# Interface changes in a nanobody designed against NusA

The target is the probable transcription termination protein NusA from Thermoplasma acidophilum.

Target sequence: MEMNEITVDNETMAHIAIFEKIARIELMECVENEDMILFVVGEHKMAEMFRKNKEVISQLKEKINKHILVAEVSRDLLTFVRNIFFRYGVNEIQISWKNNRTDIVVGVKPEEIGKVIGKEGKNIKLFKDAVSRYFNVNSISVKQ

Starting nanobody, numbered sequentially along the chain: QVQLVESGGGLVQPGGSLRLSCAASGFTIEGSIMTWVRQAPGKGPEWIAVITSFGRKYRTDSTKGRFTISRDNAKNTLYLQMTSLKPEDTALYYCAKESDDDDDDDYRGPGTQVTVSS

The predicted pose of the binder on its target:
Amino acid sequence: MEMNEITVDNETMAHIAIFEKIARIELMECVENEDMILFVVGEHKMAEMFRKNKEVISQLKEKINKHILVAEVSRDLLTFVRNIFFRYGVNEIQISWKNNRTDIVVGVKPEEIGKVIGKEGKNIKLFKDAVSRYFNVNSISVKQ
Amino acid sequence: QVQLVESGGGLVQPGGSLRLSCAASGFTIEGSIMTWVRQAPGKGPEWIAVITSFGRKYRTDSTKGRFTISRDNAKNTLYLQMTSLKPEDTALYYCAKESDDDDDDDYRGPGTQVTVSS
């Protein structure tokens, strides 16, 4: 059963309010760790957001002292994964099914691998958590 | 002139329930970002719940799902339904309207006291 109410900690609640004031589009999901925050928005909403305000990312960064990522949701898993990893120069996405498990391997620019994984894998775990809100995914990992 | 007036607080026994109200005037709560905040003696403010301008509801994990934000647009009134109240919920509860401009201060009401004691 889908609930209209989502539980978040106080820091994330404040960041959600900041996003809605600045971006003025509906937020679908917000996940964060100590280093970064990922805002998931509706399909086709990124173009609308930037047409309204070209300064959205810089304004968010001014208020939220973290790396800011914004990605559009998609009903297609491949597209959603590409949207999340776009800023890291995603060049390959391998999706495999084994034993009713979906495993995803993404290829990104070599210089971005460390950022995508993050300290102790915190960032790749964040990305997996975000995708898992919408798709039944067992793992997401980075190639090379 | 934006005004927010909270009511519904009081003394309640542990395990009890209360519904707090926040009557708004000078603006329409539909389409606004509205929050409930509490402040216990000697502590900083704690955001409890928010209803966004698009109607999505978020709540703090610290209350373990016991508190639910809602609104009645026809009455221009915000609510906080509190259940299974505990002594640590004792605080001044107030509602706030997030400013449309990120440079402006938010509007807040004077609050309503909730005291949970045997």

All structures and binding outcomes described here are computed predictions, not measurements.

## 1. Y58->F/E98->N

The design with Y58->F/E98->N ranks better than the start and becomes the baseline. In CDR2, F58 keeps the tyrosine's contacts with target I6, V8 and I16 and adds M13 and L27, a nonpolar patch that plausibly suits a ring without a hydroxyl. In CDR3, N98 rests against target K21, whose salt bridge passes from binder E98 to D106. Either change may be responsible.

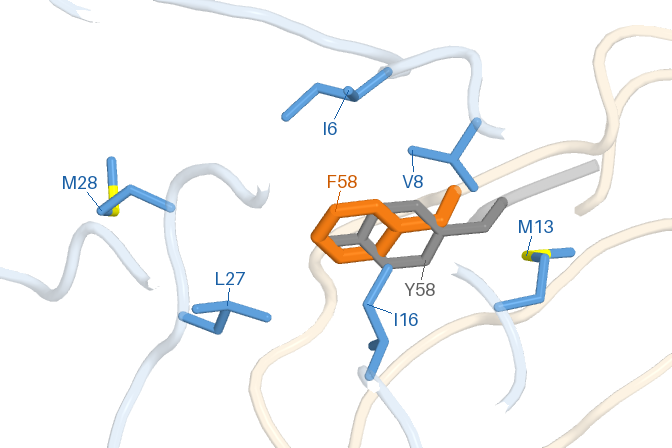
Y58->F, with the old side chain gray, the new one orange, and target I6, V8, M13, I16 and L27 blue. Only one of the repeated predictions is pictured each time, with dashes for its possible hydrogen bonds; the text goes by what most predictions agree on, which may be fewer bonds.

## 2. T52->N/F58->Y

With T52->N/F58->Y, predicted binding is essentially unchanged, and the baseline stays. The pose shifts, and CDR2 position 52 trades contact with target E20 for a hydrogen bond to the L27 backbone. The restored tyrosine lacks phenylalanine's contacts with target V8 and L27, so gains and losses may cancel.

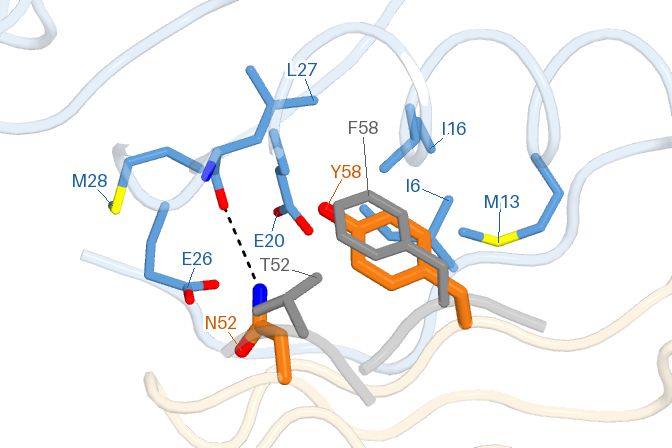
T52->N/F58->Y near target I6, M13, I16, E20 and L27.

## 3. F58->I/R59->L

F58->I/R59->L ranks worse and is discarded. No reliable pose emerges, so only the old contacts offer clues. Binder F58 covers the nonpolar patch, while R59 forms a salt bridge with target E5 and backbone hydrogen bonds with I6 and V8. Losing the ring, the charge or both probably undermines this stretch of CDR2.

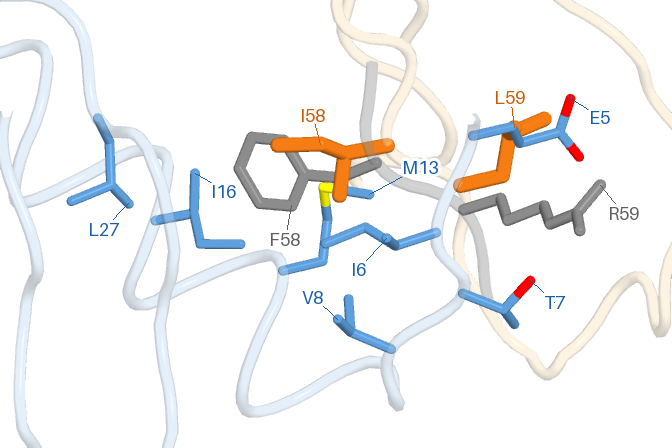
F58->I/R59->L with target E5, I6, T7, V8 and I16.

## 4. F54->D/R56->K

F54->D/R56->K ranks about level with the baseline and is not kept. In CDR2, F54 lies against target R24, I25 and E26, whereas aspartate only grazes the surface. K56 retains contact with target M28 and reaches N4, but lacks arginine's salt bridge to E26. Neither the ring nor that bridge appears essential.

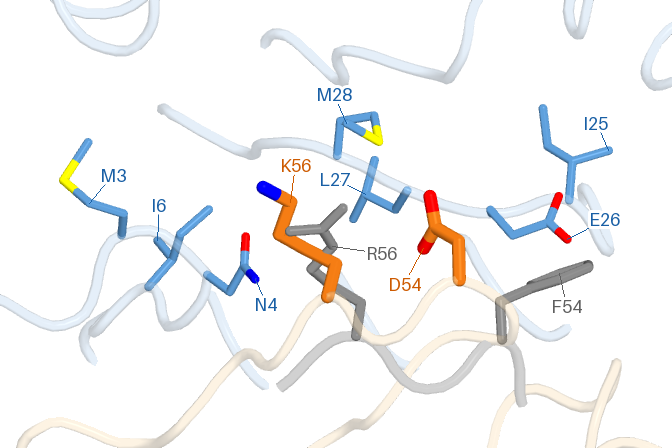
F54->D/R56->K beside target N4, I25, E26 and M28.

## 5. F54->Y/K57->I

Predicted binding is improved by F54->Y/K57->I, and both changes carry forward. Y54 touches only target E26, giving up R24 and I25. In the same loop, I57 preserves lysine's contact with target E5 and backbone hydrogen bond to I6, and adds another to N4. A beta-branched residue may favor this extended pairing, although its effect is not isolated.

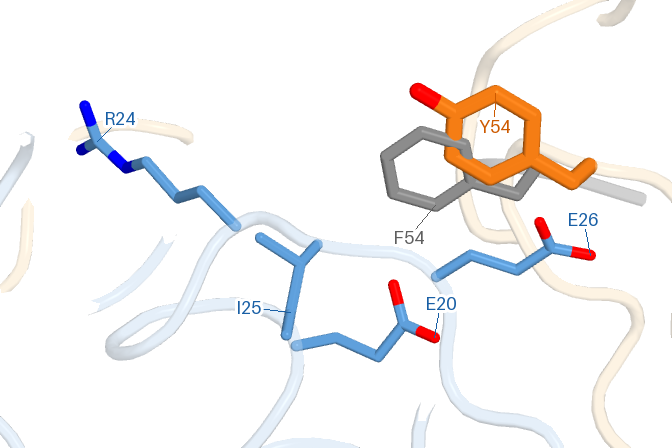
F54->Y beside target E20, R24, I25 and E26.

## 6. I33->L/I57->P

I33->L/I57->P ranks better and gives the next baseline. In CDR1, L33 keeps the contact with target E20 and also reaches A17 on the same helix. P57 still touches target E5, but the backbone bonds to N4 and I6 disappear, consistent with proline's missing amide hydrogen. A closer fit to the helix may compensate, though the contacts do not clearly explain the gain.

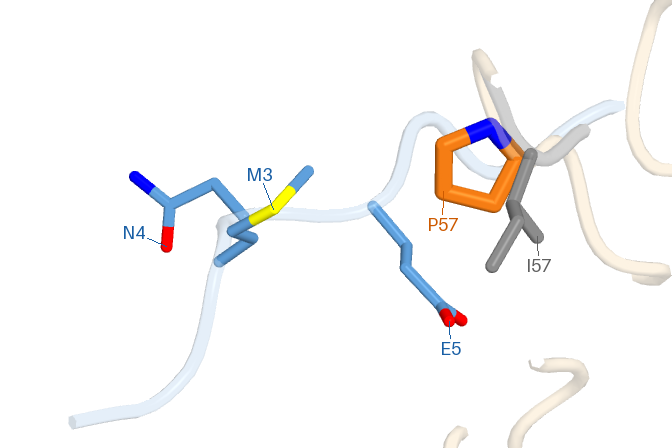
I57->P alongside target M3, N4 and E5.

## 7. S53->H/R56->T

S53->H/R56->T reduces predicted binding, so the baseline stands. In CDR2, H53 retains serine's hydrogen bonds to target E20 and adds one to R24. T56 bonds to the backbone of target L27 instead of M28. Elsewhere, binder N98 loses contact with target K21, but this mixture of gains and losses offers no clear cause.

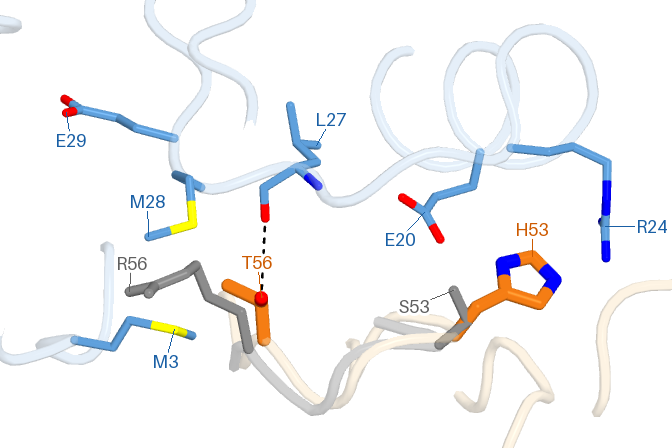
S53->H/R56->T with target E20, R24, L27 and M28.

## 8. T52->R/N98->Y

T52->R/N98->Y ranks far worse and is dropped. The variant cannot be placed on the target with confidence. In the baseline, T52 only brushes target I16 and E20, and N98 sits against target K21. Both replacements are much larger, so crowding against the helix is a possible cause.

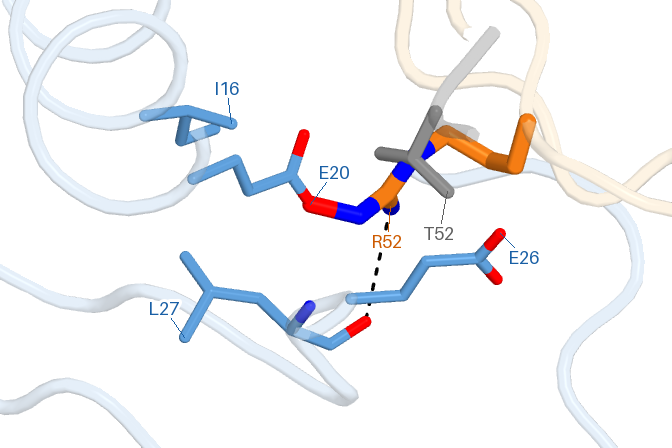
T52->R near target I16, E20, E26 and L27.

## 9. S99->H/D104->Y

The CDR3 changes S99->H/D104->Y leave predicted binding about the same and are not retained. Both original residues make only marginal contact with target K21. H99 gains a hydrogen bond to it through its own backbone, while Y104 finds no stable partner, suggesting that the added rings contribute little.

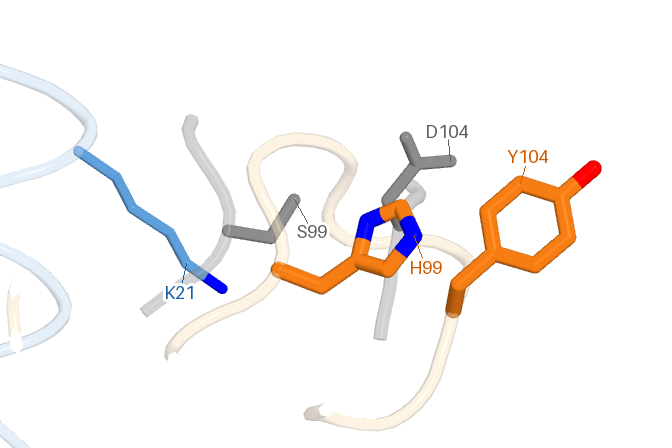
S99->H/D104->Y with target K21.

## 10. R56->T/P57->I

A slight improvement in predicted binding follows R56->T/P57->I, which becomes the baseline. T56 again exchanges arginine's contacts with target M28 for a hydrogen bond to the L27 backbone, and I57 restores backbone pairing with target I6. Binder F58 regains target L27, but framework D61 loses its backbone bond to target V8, perhaps limiting the benefit.

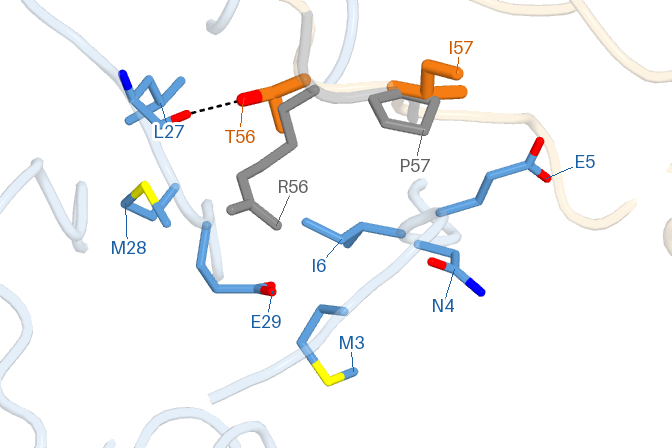
R56->T/P57->I alongside target E5, I6, L27 and M28.

## 11. Y54->R/D104->E

With Y54->R/D104->E the design ranks worse, and neither change is kept. R54 still touches target E26 but loses tyrosine's contact with I25 and hydrogen bond to the R24 backbone. It also brings positive charge close to target K45 and K52. Binder position 104 remains peripheral, making repulsion at 54 the likelier explanation.

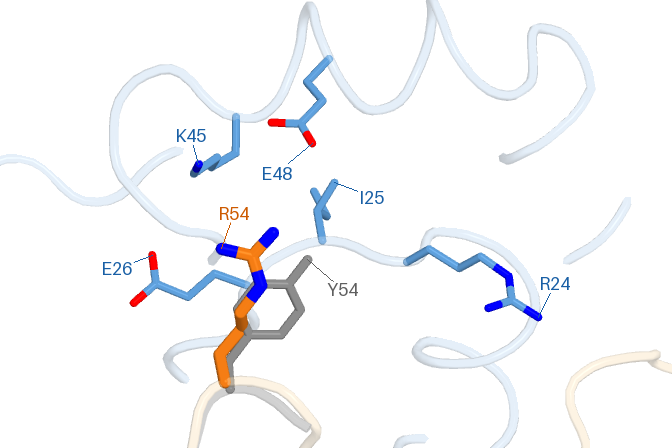
Y54->R near target R24, I25, E26 and K45.

## 12. T56->R/I57->T

T56->R/I57->T makes little difference to the ranking, and the baseline holds. R56 gives up the bond to target L27 for contacts with M28 and a salt bridge with E2. T57 hydrogen bonds to target E5 but loses backbone pairing with I6. The new polar contacts seem merely to replace the old.

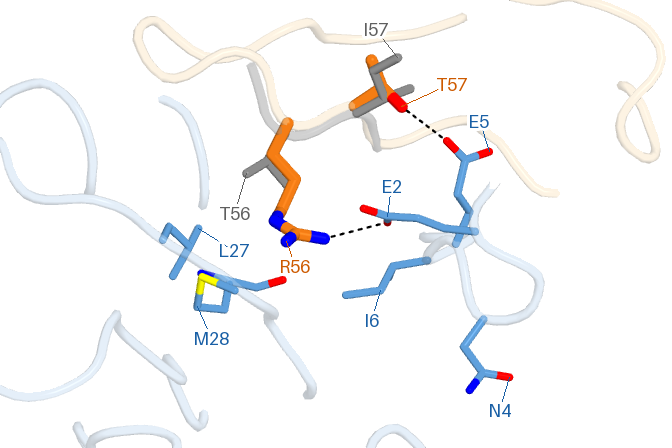
T56->R/I57->T with target E2, E5, I6, L27 and M28.

## 13. S53->R/S99->G

Predicted binding is probably reduced by S53->R/S99->G, which is set aside. R53 replaces serine's hydrogen bond to target E20 with a salt bridge, and binder D101 gains one with target R24. However, target K21 loses both its hydrogen bond from binder S99 and its contact with binder N98, which may outweigh the added charge pairs.

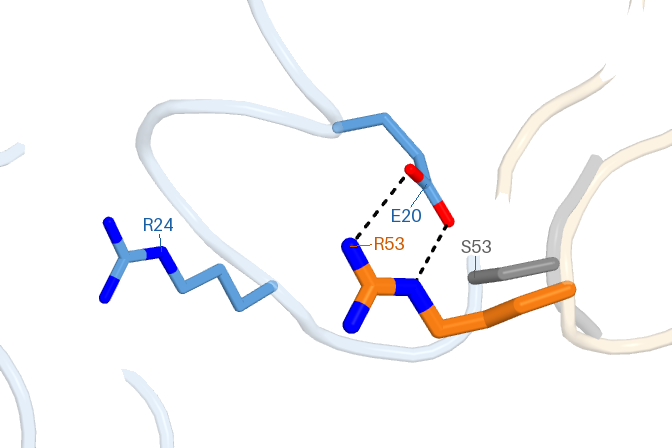
S53->R beside target E20 and R24.

## 14. S53->H/Y54->T

S53->H/Y54->T ranks better and is carried forward. Like serine, H53 hydrogen bonds to target E20, but it also lies against E20, R24 and I25. The smaller T54 keeps only target E26, releasing R24 and I25. Histidine belongs to a losing pair in trial 7, where Y54 is present, so its value may depend on a small neighbor.

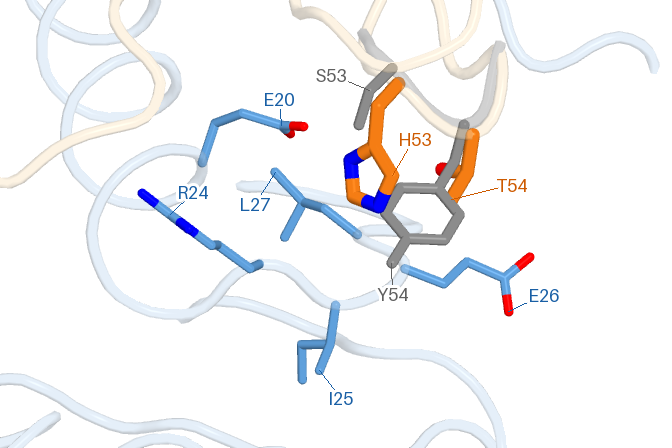
S53->H/Y54->T with target E20, R24, I25 and E26.

## 15. S99->G/D105->P

S99->G/D105->P improves predicted binding and is kept. Before and after, binder position 99 scarcely reaches target K21, and position 105 has no lasting target contact. Binder N98 gains contact with target A17. Glycine and proline may reshape CDR3, but their own contacts do not explain the result, and G99 also occurs in the probably unfavorable trial 13.

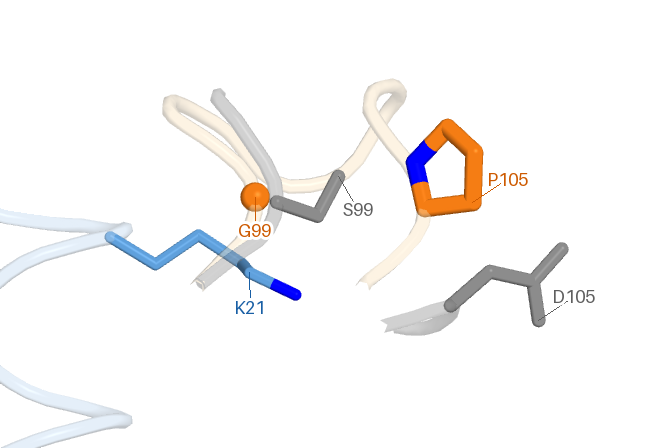
S99->G/D105->P with target K21.

## The final design and what the predictions favor

The best design comes from trial 15 and carries I33->L/S53->H/F54->T/R56->T/K57->I/Y58->F/E98->N/S99->G/D105->P. It ranks far better than the start, with a confidently predicted interface.

Final sequence: QVQLVESGGGLVQPGGSLRLSCAASGFTIEGSLMTWVRQAPGKGPEWIAVITHTGTIFRTDSTKGRFTISRDNAKNTLYLQMTSLKPEDTALYYCAKNGDDDDDPDYRGPGTQVTVSS

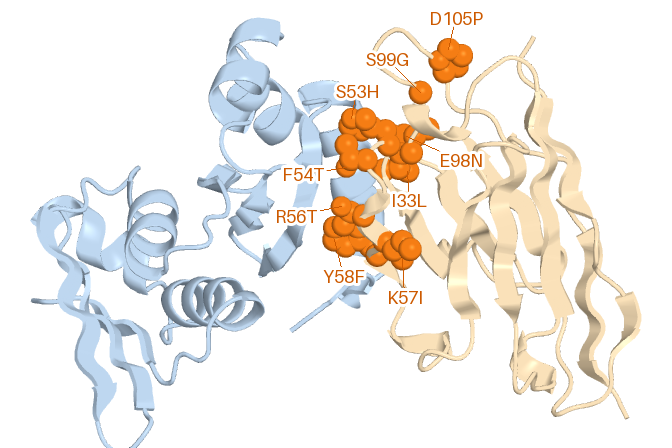
The final complex, with the target pale blue, the binder pale orange and side chains that differ from the start as orange spheres.

The predictions favor an interface carried mainly by CDR2. Binder I57 and R59 pair with the target backbone at I6 and V8, and the arginine's charge complements target E5. Between them, a nonpolar aromatic residue, F58, covers target I6, V8, I16 and L27. Framework W47, which is never varied, rests on target N10, M13 and A14.

Earlier in CDR2, the favored combination is a hydrogen-bonding ring, H53, against target E20 and R24, with small polar residues at binder positions 54 and 56, although both tolerate alternatives. Along the target helix, nonpolar binder L33 meets E20, while compact N98 and acidic D106 in CDR3 engage target K21.

The predictions disfavor replacing binder F58 and R59 together with aliphatic residues, placing bulky residues at both 52 and 98, and putting positive charge at 54. Extra salt bridges do not reliably raise the ranking. Because every trial pairs two changes, these preferences apply most securely to the combinations tested.